Scientist: The surface this nanobody covers is a loop and the strand that follows it on a bacterial DUF4258 domain-containing protein.

The target's sequence is: MQRVIVTDHARKRLYDLRQDRISVNDIEAAAHEIPGHIPTATRFRGFVARSGRVFDLVIKDIATGRLVITIIGK

The starting nanobody is: EVQLVESGGGVVQPGGSLRLSCAASGFTVSSYFMAWYRQAAGIERELIASIDTDGDTNYVDSVKGRFTISRDNSENTMYLQMNSLRAEDTGLYYCARVYSVYRKRSYWGQGTLVTVSS

Folding the sequences together gives this model.
């Protein structure tokens, strides 16, 4: 399974969203659901965290894995 | 049952145009993040264009300005208009429903072949 790399920026955004309960596991699971190679930073919308919170991901595939650039809580 | 059926592929000369269709059944196209992927021989499918539930579109740089993704909700169909085709656009084109709920899989069509050659 492709390695998911969560940047320090995305981790900081997760902390800022803590009361809305989006976890690292939610982010990793959502990133794994995005099929195929993603060659440029792309926003994927409408993921649902285990808590029910809706969020978007911005990701890009790099040589070492799938980079989670940021998250956007809704 | 969720099904996606691509059509519209064919052989075209450089500079030509094709319109691909993705007919969906078992779900409403406008309710999901939908995308076109392209697969050249020997490499992984690559996202090239997407349209989300609010109609926002995204494109990779290599197709931006030449390809247009759209949908027609009355026909439950997604389209890819491809203009100014180049040899590097040759490949198998798939439409996909990219689902964001845990443990749900993405759904794919069978692919439609586009060949750009002199």
């Amino acid at each position: 399974m492709q390695r998911v790399i969560v940047t320090d920026h995305a981790r900081k955004r997760l902390y800022d969203l803590r009361q809305d309960r989006i976890s690292v596991n939610d982010i990793e699971a959502a990133a794994h659901e995005i099929p195929g190679h993603i060659p440029t930073a792309t926003r994927f919308r409408g993921f649902v965290a285990r808590s029910g919170r809706v969020f978007d991901l911005v990701i890009k595939d790099i040589a070492t894995g799938r980079l989670v650039i940021t998250i956007i809580g809704k | 049952e969720v099904q996606l059926v691509e059509s519209g592929g064919g052989v075209v000369q450089p500079g030509g145009s094709l319109r691909l269709s993705c007919a969906a059944s078992g779900f409403t196209v406008s309710s999901y993040f939908m995308a076109w992927y392209r697969q050249a021989a020997g490499i992984e499918r690559e996202l090239i264009a997407s349209i989300d539930t609010d109609g926002d579109t995204n494109y990779v740089d290599s197709v931006k300005g030449r390809f247009t993704i759209s949908r027609d909700n009355s026909e439950n169909t997604m389209y890819l208009q491809m203009n100014s085709l180049r040899a590097e656009d040759t490949g198998l084109y798939y439409c996909a429903r990219v689902y964001s709920v845990y443990r749900k899989r993405s759904y794919w069509g069978q692919g439609t072949l586009v060949t750009v050659s002199s």

Numbering is sequential along each chain, with no antibody scheme. How do the two meet?

Colleague: All the structures and binding outcomes here are computed, not measured. The binder's framework holds the target loop from P35 to P39, with binder R45 and L47 making backbone hydrogen bonds to target H37. Along the strand, binder F33 lies against target F44, and binder D52 forms a salt bridge with target R45. Each step modifies the template, the best design so far.

Scientist: What comes of V98→I, S100→P and R105→F in CDR3?

Colleague: V98 rests on target P35, S100 grazes target G46 and F47, and R105 brushes target E33. Computed binding stays about level, so the template stands. I98 still meets target P35 and P100 settles against target F47, but F105 finds no lasting partner and binder S106 leaves P35. Gains and losses may cancel.

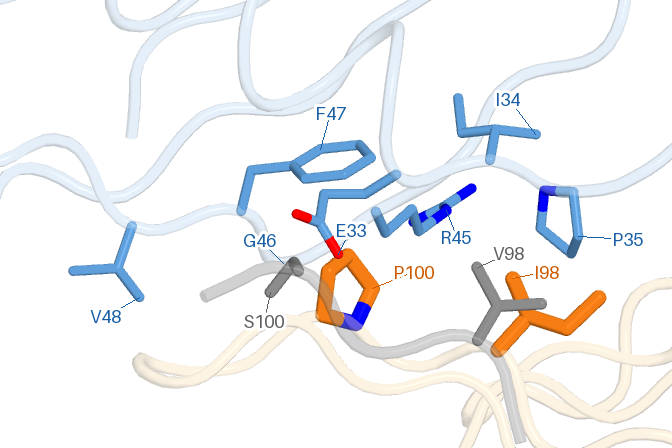
S100→P and V98→I near target P35 and F47, with old side chains gray, new ones orange and target residues blue. Dashes in these pictures mark polar contacts in a single prediction; some don't hold up in repeat predictions, and the text doesn't count them.

Scientist: And Y99→S with S100→P and R105→F?

Colleague: Y99, like R105, only skims target E33, while S100 skims the strand. Computed binding goes up, and all three changes enter the template. P100 lies against target G46 and F47, F105 grazes target E33, and S99 has no stable contact. Binder N58 gains a hydrogen bond to the backbone of target A41. A smaller residue at 99 may help the rigid proline settle, though that change is not isolated.

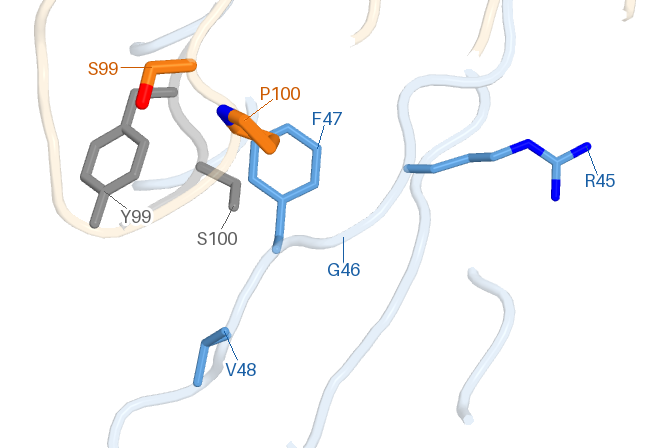
S100→P and Y99→S beside target R45 to V48.

Scientist: What about V98→P and K104→R?

Colleague: V98 contacts target P35, and K104 lies against E33 in the target's helix. The pair is predicted to bind worse. P98 keeps its partner, but R104 lets go, and binder L47 shifts from target T42 to F44. Keeping the positive charge seems insufficient to preserve lysine's fit.

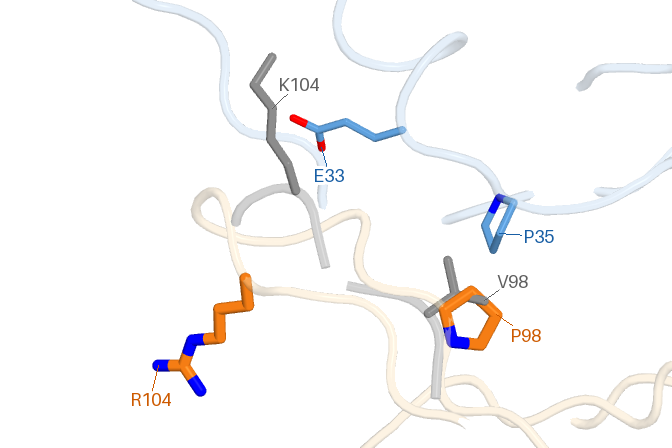
V98→P and K104→R with target E33 and P35.

Scientist: Suppose V98→I comes with P100→S.

Colleague: V98 sits on target P35, and P100 on target G46 and F47. Computed binding goes down. I98 retains its contact, but S100 holds only G46, and binder N58 loses its bond to target A41. Serine probably cannot replace the fit of proline's nonpolar ring against phenylalanine.

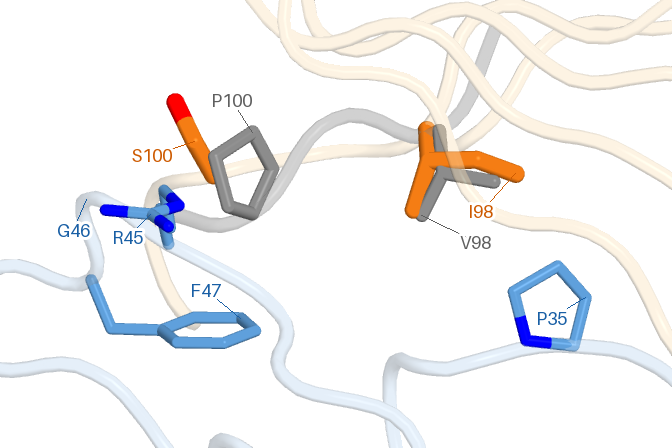
P100→S and V98→I near target P35, G46 and F47.

Scientist: How does P100→S fare with K104→R?

Colleague: These replace residues touching target G46 and F47, and target E33, respectively. The design is predicted to bind worse. Both new side chains make only glancing contact, which binder V101, newly against target A30, apparently cannot offset.

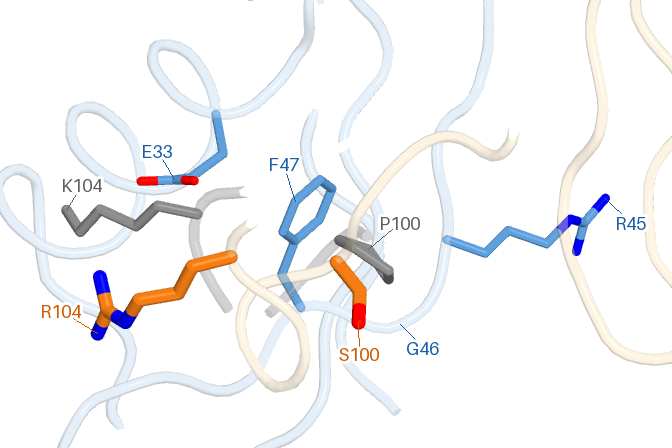
P100→S and K104→R near target E33, G46 and F47.

Scientist: And P100→G with K104→R?

Colleague: The same strand and helix contacts are at stake, and computed binding falls. G100 makes a backbone hydrogen bond with target F47, but R104 hardly reaches target E33, and binder N58 loses its bond to target A41. Glycine offers no side chain to bury and may leave CDR3 too flexible.

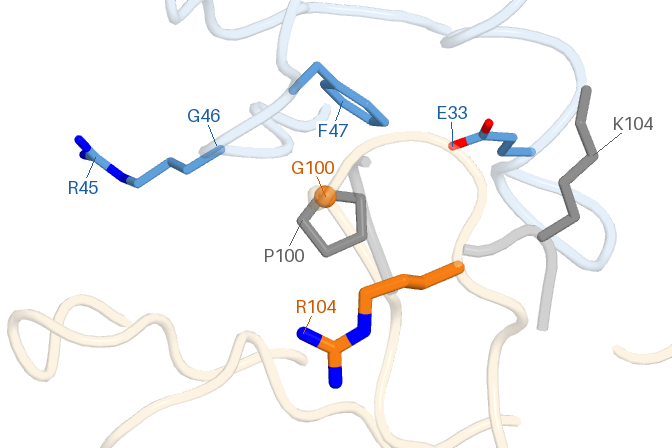
P100→G and K104→R with target E33 and R45 to F47.

Scientist: What happens with Y59→A in CDR2 and S106→I in CDR3?

Colleague: Y59 brushes target T40, and S106 rests on target P35. This step lowers computed binding. I106 stays on P35, A59 has no regular partner, and binder N58 loses hydrogen bonds to target A41 and T42. The tyrosine may help position its neighbor.

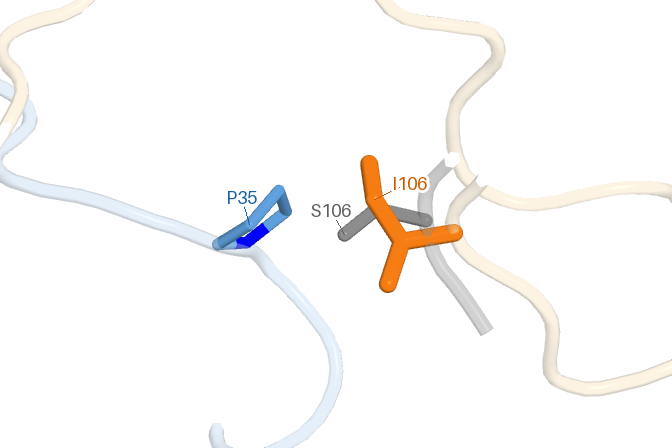
S106→I beside target P35.

Scientist: Take F33→Y in CDR1 and Y102→Q in CDR3.

Colleague: F33 lies against target T42 and F44, and Y102 against target V48. Computed binding drops sharply, and the binder cannot be placed reliably, so there are no new contacts to interpret. Added polarity at two largely nonpolar contacts is one possible cause.

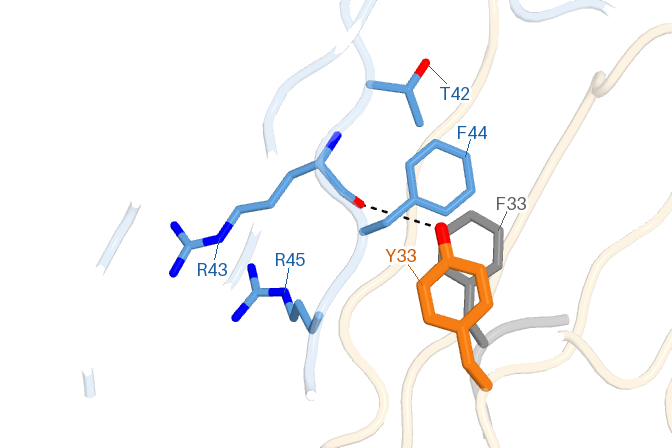
F33→Y with target T42 to R45.

Scientist: What of F33→D with V101→Y?

Colleague: F33 has those T42 and F44 contacts, while V101 skims target G46 to V48. The design is predicted to bind about as well, and the template is kept. D33 just reaches target R45, and Y101 meets target G46. Binder L47 leaves target T42 and joins binder F105 on target F44, while binder V98 leaves target P35. This rearrangement may compensate for the missing ring.

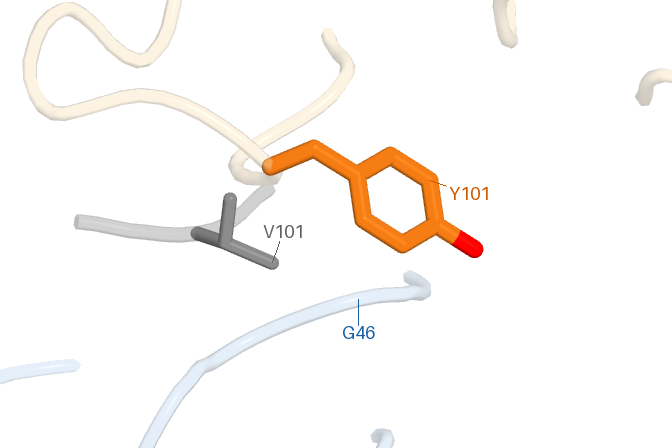
V101→Y near target G46, with the old binder laid onto the new pose.

Scientist: How about S99→E and P100→S?

Colleague: S99 has no lasting contact, whereas P100 covers target G46 and F47. The result is predicted to bind far worse, with no trustworthy placement on the target. Glutamate might be repelled by target E33 just as the loop loses proline's stiffness, but that is conjecture.

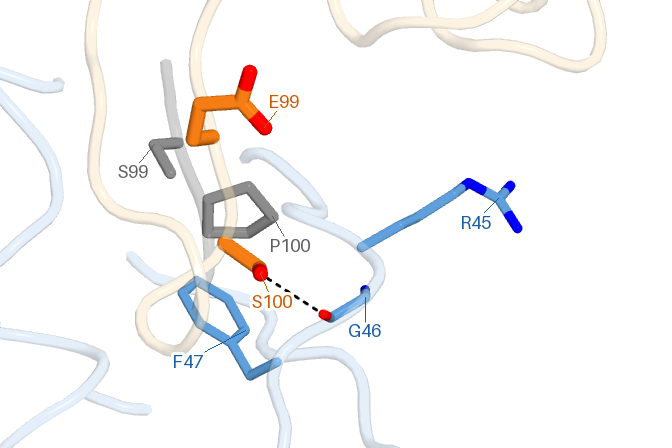
P100→S and S99→E beside target R45, G46 and F47.

Scientist: And tyrosine at both positions, P100→Y and V101→Y?

Colleague: P100 sits on target G46 and F47, with V101 loosely alongside. Computed binding declines. Y100 contacts target R45 and G46 and hydrogen-bonds to that arginine's backbone, while Y101 meets target V48. Losing position 100's hold on F47, and binder N58's bond to target A41, may outweigh those additions.

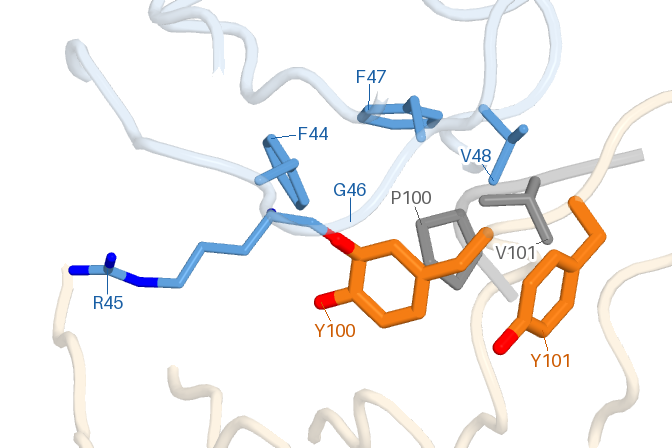
P100→Y and V101→Y along target F44 to V48.

Scientist: What does S99→F do alongside P100→S?

Colleague: Of the old pair, only P100 holds the target, at G46 and F47. This variant is predicted to bind worse. F99 reaches target E33, but S100 comes away from the strand. Bulk at 99 seems a poor substitute for the proline's contacts.

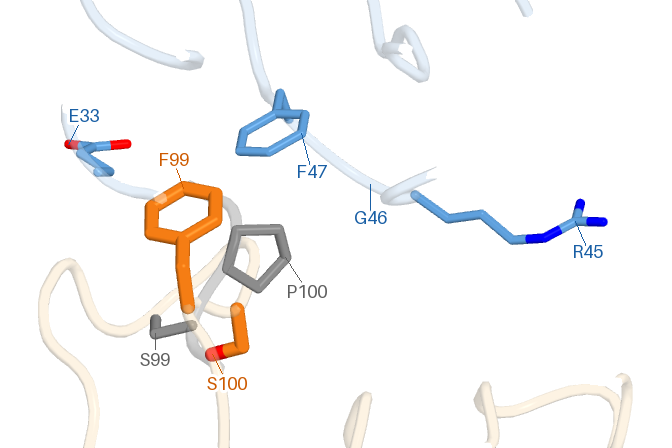
P100→S and S99→F near target E33, G46 and F47.

Scientist: Consider D56→Y in CDR2 with P100→L.

Colleague: D56 forms a salt bridge with target R45, close to P100's site on target G46 and F47. Computed binding goes down. Y56 leans on that arginine, and L100 touches target F44, R45 and F47. However, the salt bridges from binder D54 and D56 both disappear, as does binder N58's bond to target A41. Extra nonpolar contact probably fails to repay those polar losses.

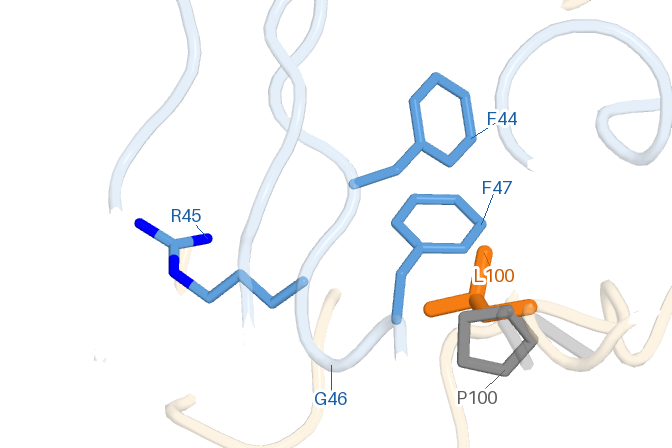
P100→L beside target F44 to F47.

Scientist: What follows from Y102→W and R103→H?

Colleague: Y102 rests on target V48, and R103 has no consistent partner. Predicted binding is worse. W102 keeps V48 and H103 stays unengaged, but binder D54 and N58 lose their bonds to target R45 and A41. The local contacts do not explain those losses in CDR2.

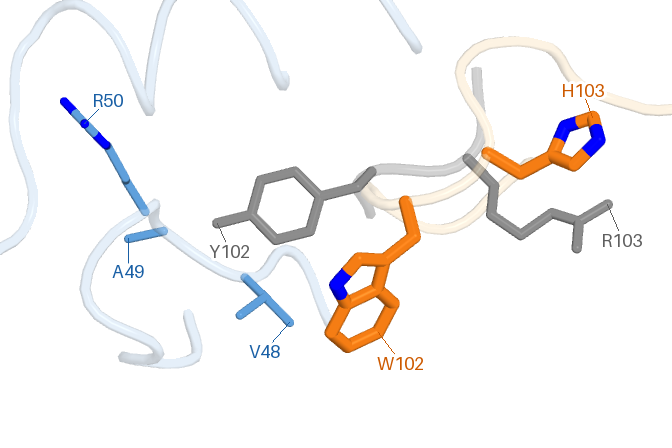
Y102→W and R103→H near target V48, A49 and R50.

Scientist: And T57→I in CDR2 with V101→G?

Colleague: T57 makes no stable contact, and V101 skims target G46 to V48. Computed binding rises, making this the template. I57 is also unengaged, G101 grazes target G46 and V48, and binder V98 leaves target P35. The contacts do not account for the gain, though glycine might ease the turn after P100.

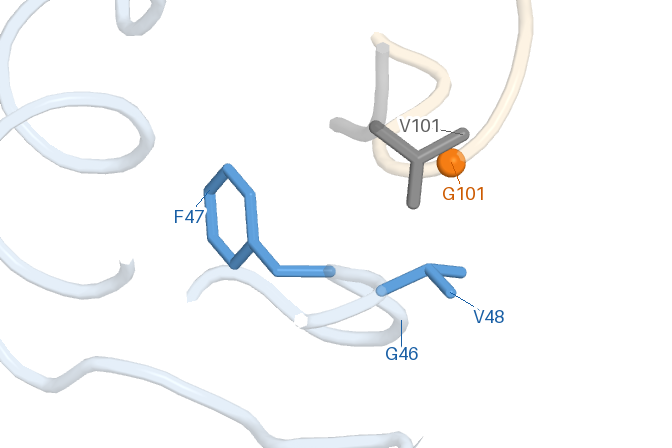
V101→G beside target G46, F47 and V48.

Scientist: How do D56→T and V98→I fare?

Colleague: In this template D56 no longer holds the target, and V98 touches target F44. The design is predicted to bind better, and both changes are carried forward. T56 has no regular partner, I98 spans target P35 and F44, and binder Y37 gains contact with target I38. The larger isoleucine may fill the space between loop and strand. Earlier steps containing it brought no gain, so any benefit probably depends on its surroundings.

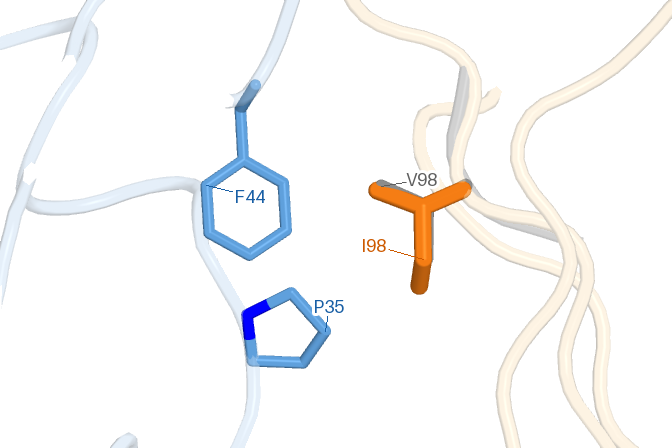
V98→I with target P35 and F44.

Scientist: What about I57→T, P100→S and F105→A?

Colleague: I57 has no lasting contact, P100 covers target R45 to F47, and F105 now nestles among target E33, I34, P35 and F47. Computed binding falls steeply, so the template stays. T57 and A105 hold nothing, while S100 touches target F47 and hydrogen-bonds to the backbone of target R45. Binder F33 loses target T42, and binder D54 loses its salt bridge. Removing both rings likely loosens the nonpolar fit, though the three changes cannot be separated.

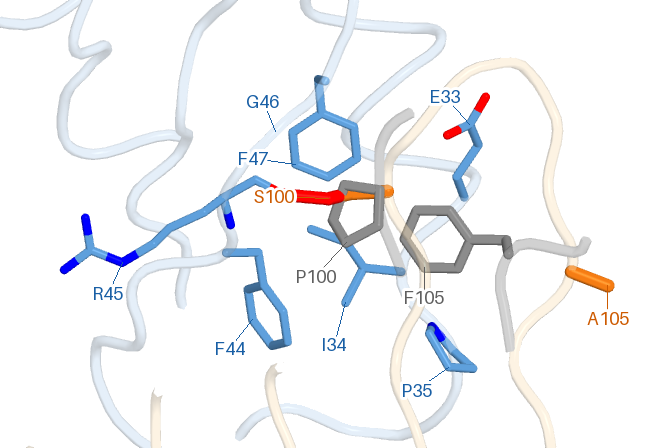
P100→S and F105→A near target E33 to P35 and F44 to F47.

Scientist: Which design is best overall?

Colleague: The one carrying D56→T, T57→I, V98→I, Y99→S, S100→P, V101→G and R105→F. It is predicted to bind far better than the start, with moderate confidence in the modelled interface.

Its sequence is: EVQLVESGGGVVQPGGSLRLSCAASGFTVSSYFMAWYRQAAGIERELIASIDTDGTINYVDSVKGRFTISRDNSENTMYLQMNSLRAEDTGLYYCARISPGYRKFSYWGQGTLVTVSS

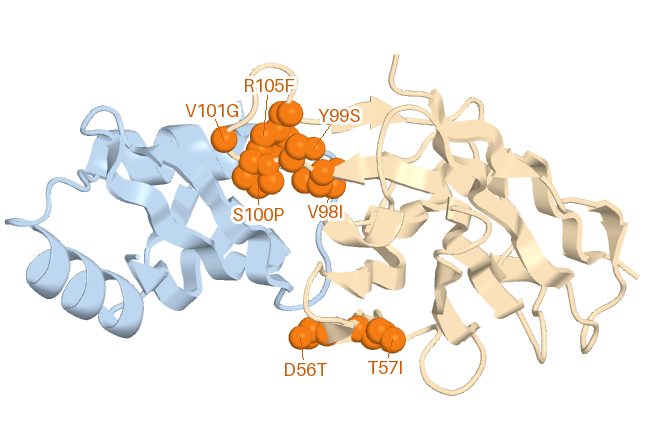
The final complex, with the target pale blue, the binder pale orange and side chains that differ from the start as orange spheres.

Scientist: So what does this target want from a binder?

Colleague: The predictions favor a framework that grips the target loop, with binder Y37 and W108 on target P35 and the backbones of binder R45 and L47 bonded to target H37. In CDR2, they favor acidic residues at 52 and 54 facing target R45, and asparagine at 58 bonding to the backbone of target A41.

In CDR3, they favor nonpolar side chains over target P35, F44 and F47: isoleucine at 98, proline at 100 and phenylalanine at 105, with small residues at 99 and 101. Binder F33 also covers target F44, though one rearranged design manages without it.

They argue against replacing P100, putting bulk or negative charge at 99, or trading CDR2's polar bonds for more nonpolar contact. Because the changes come in groups, each preference is an inference from combinations.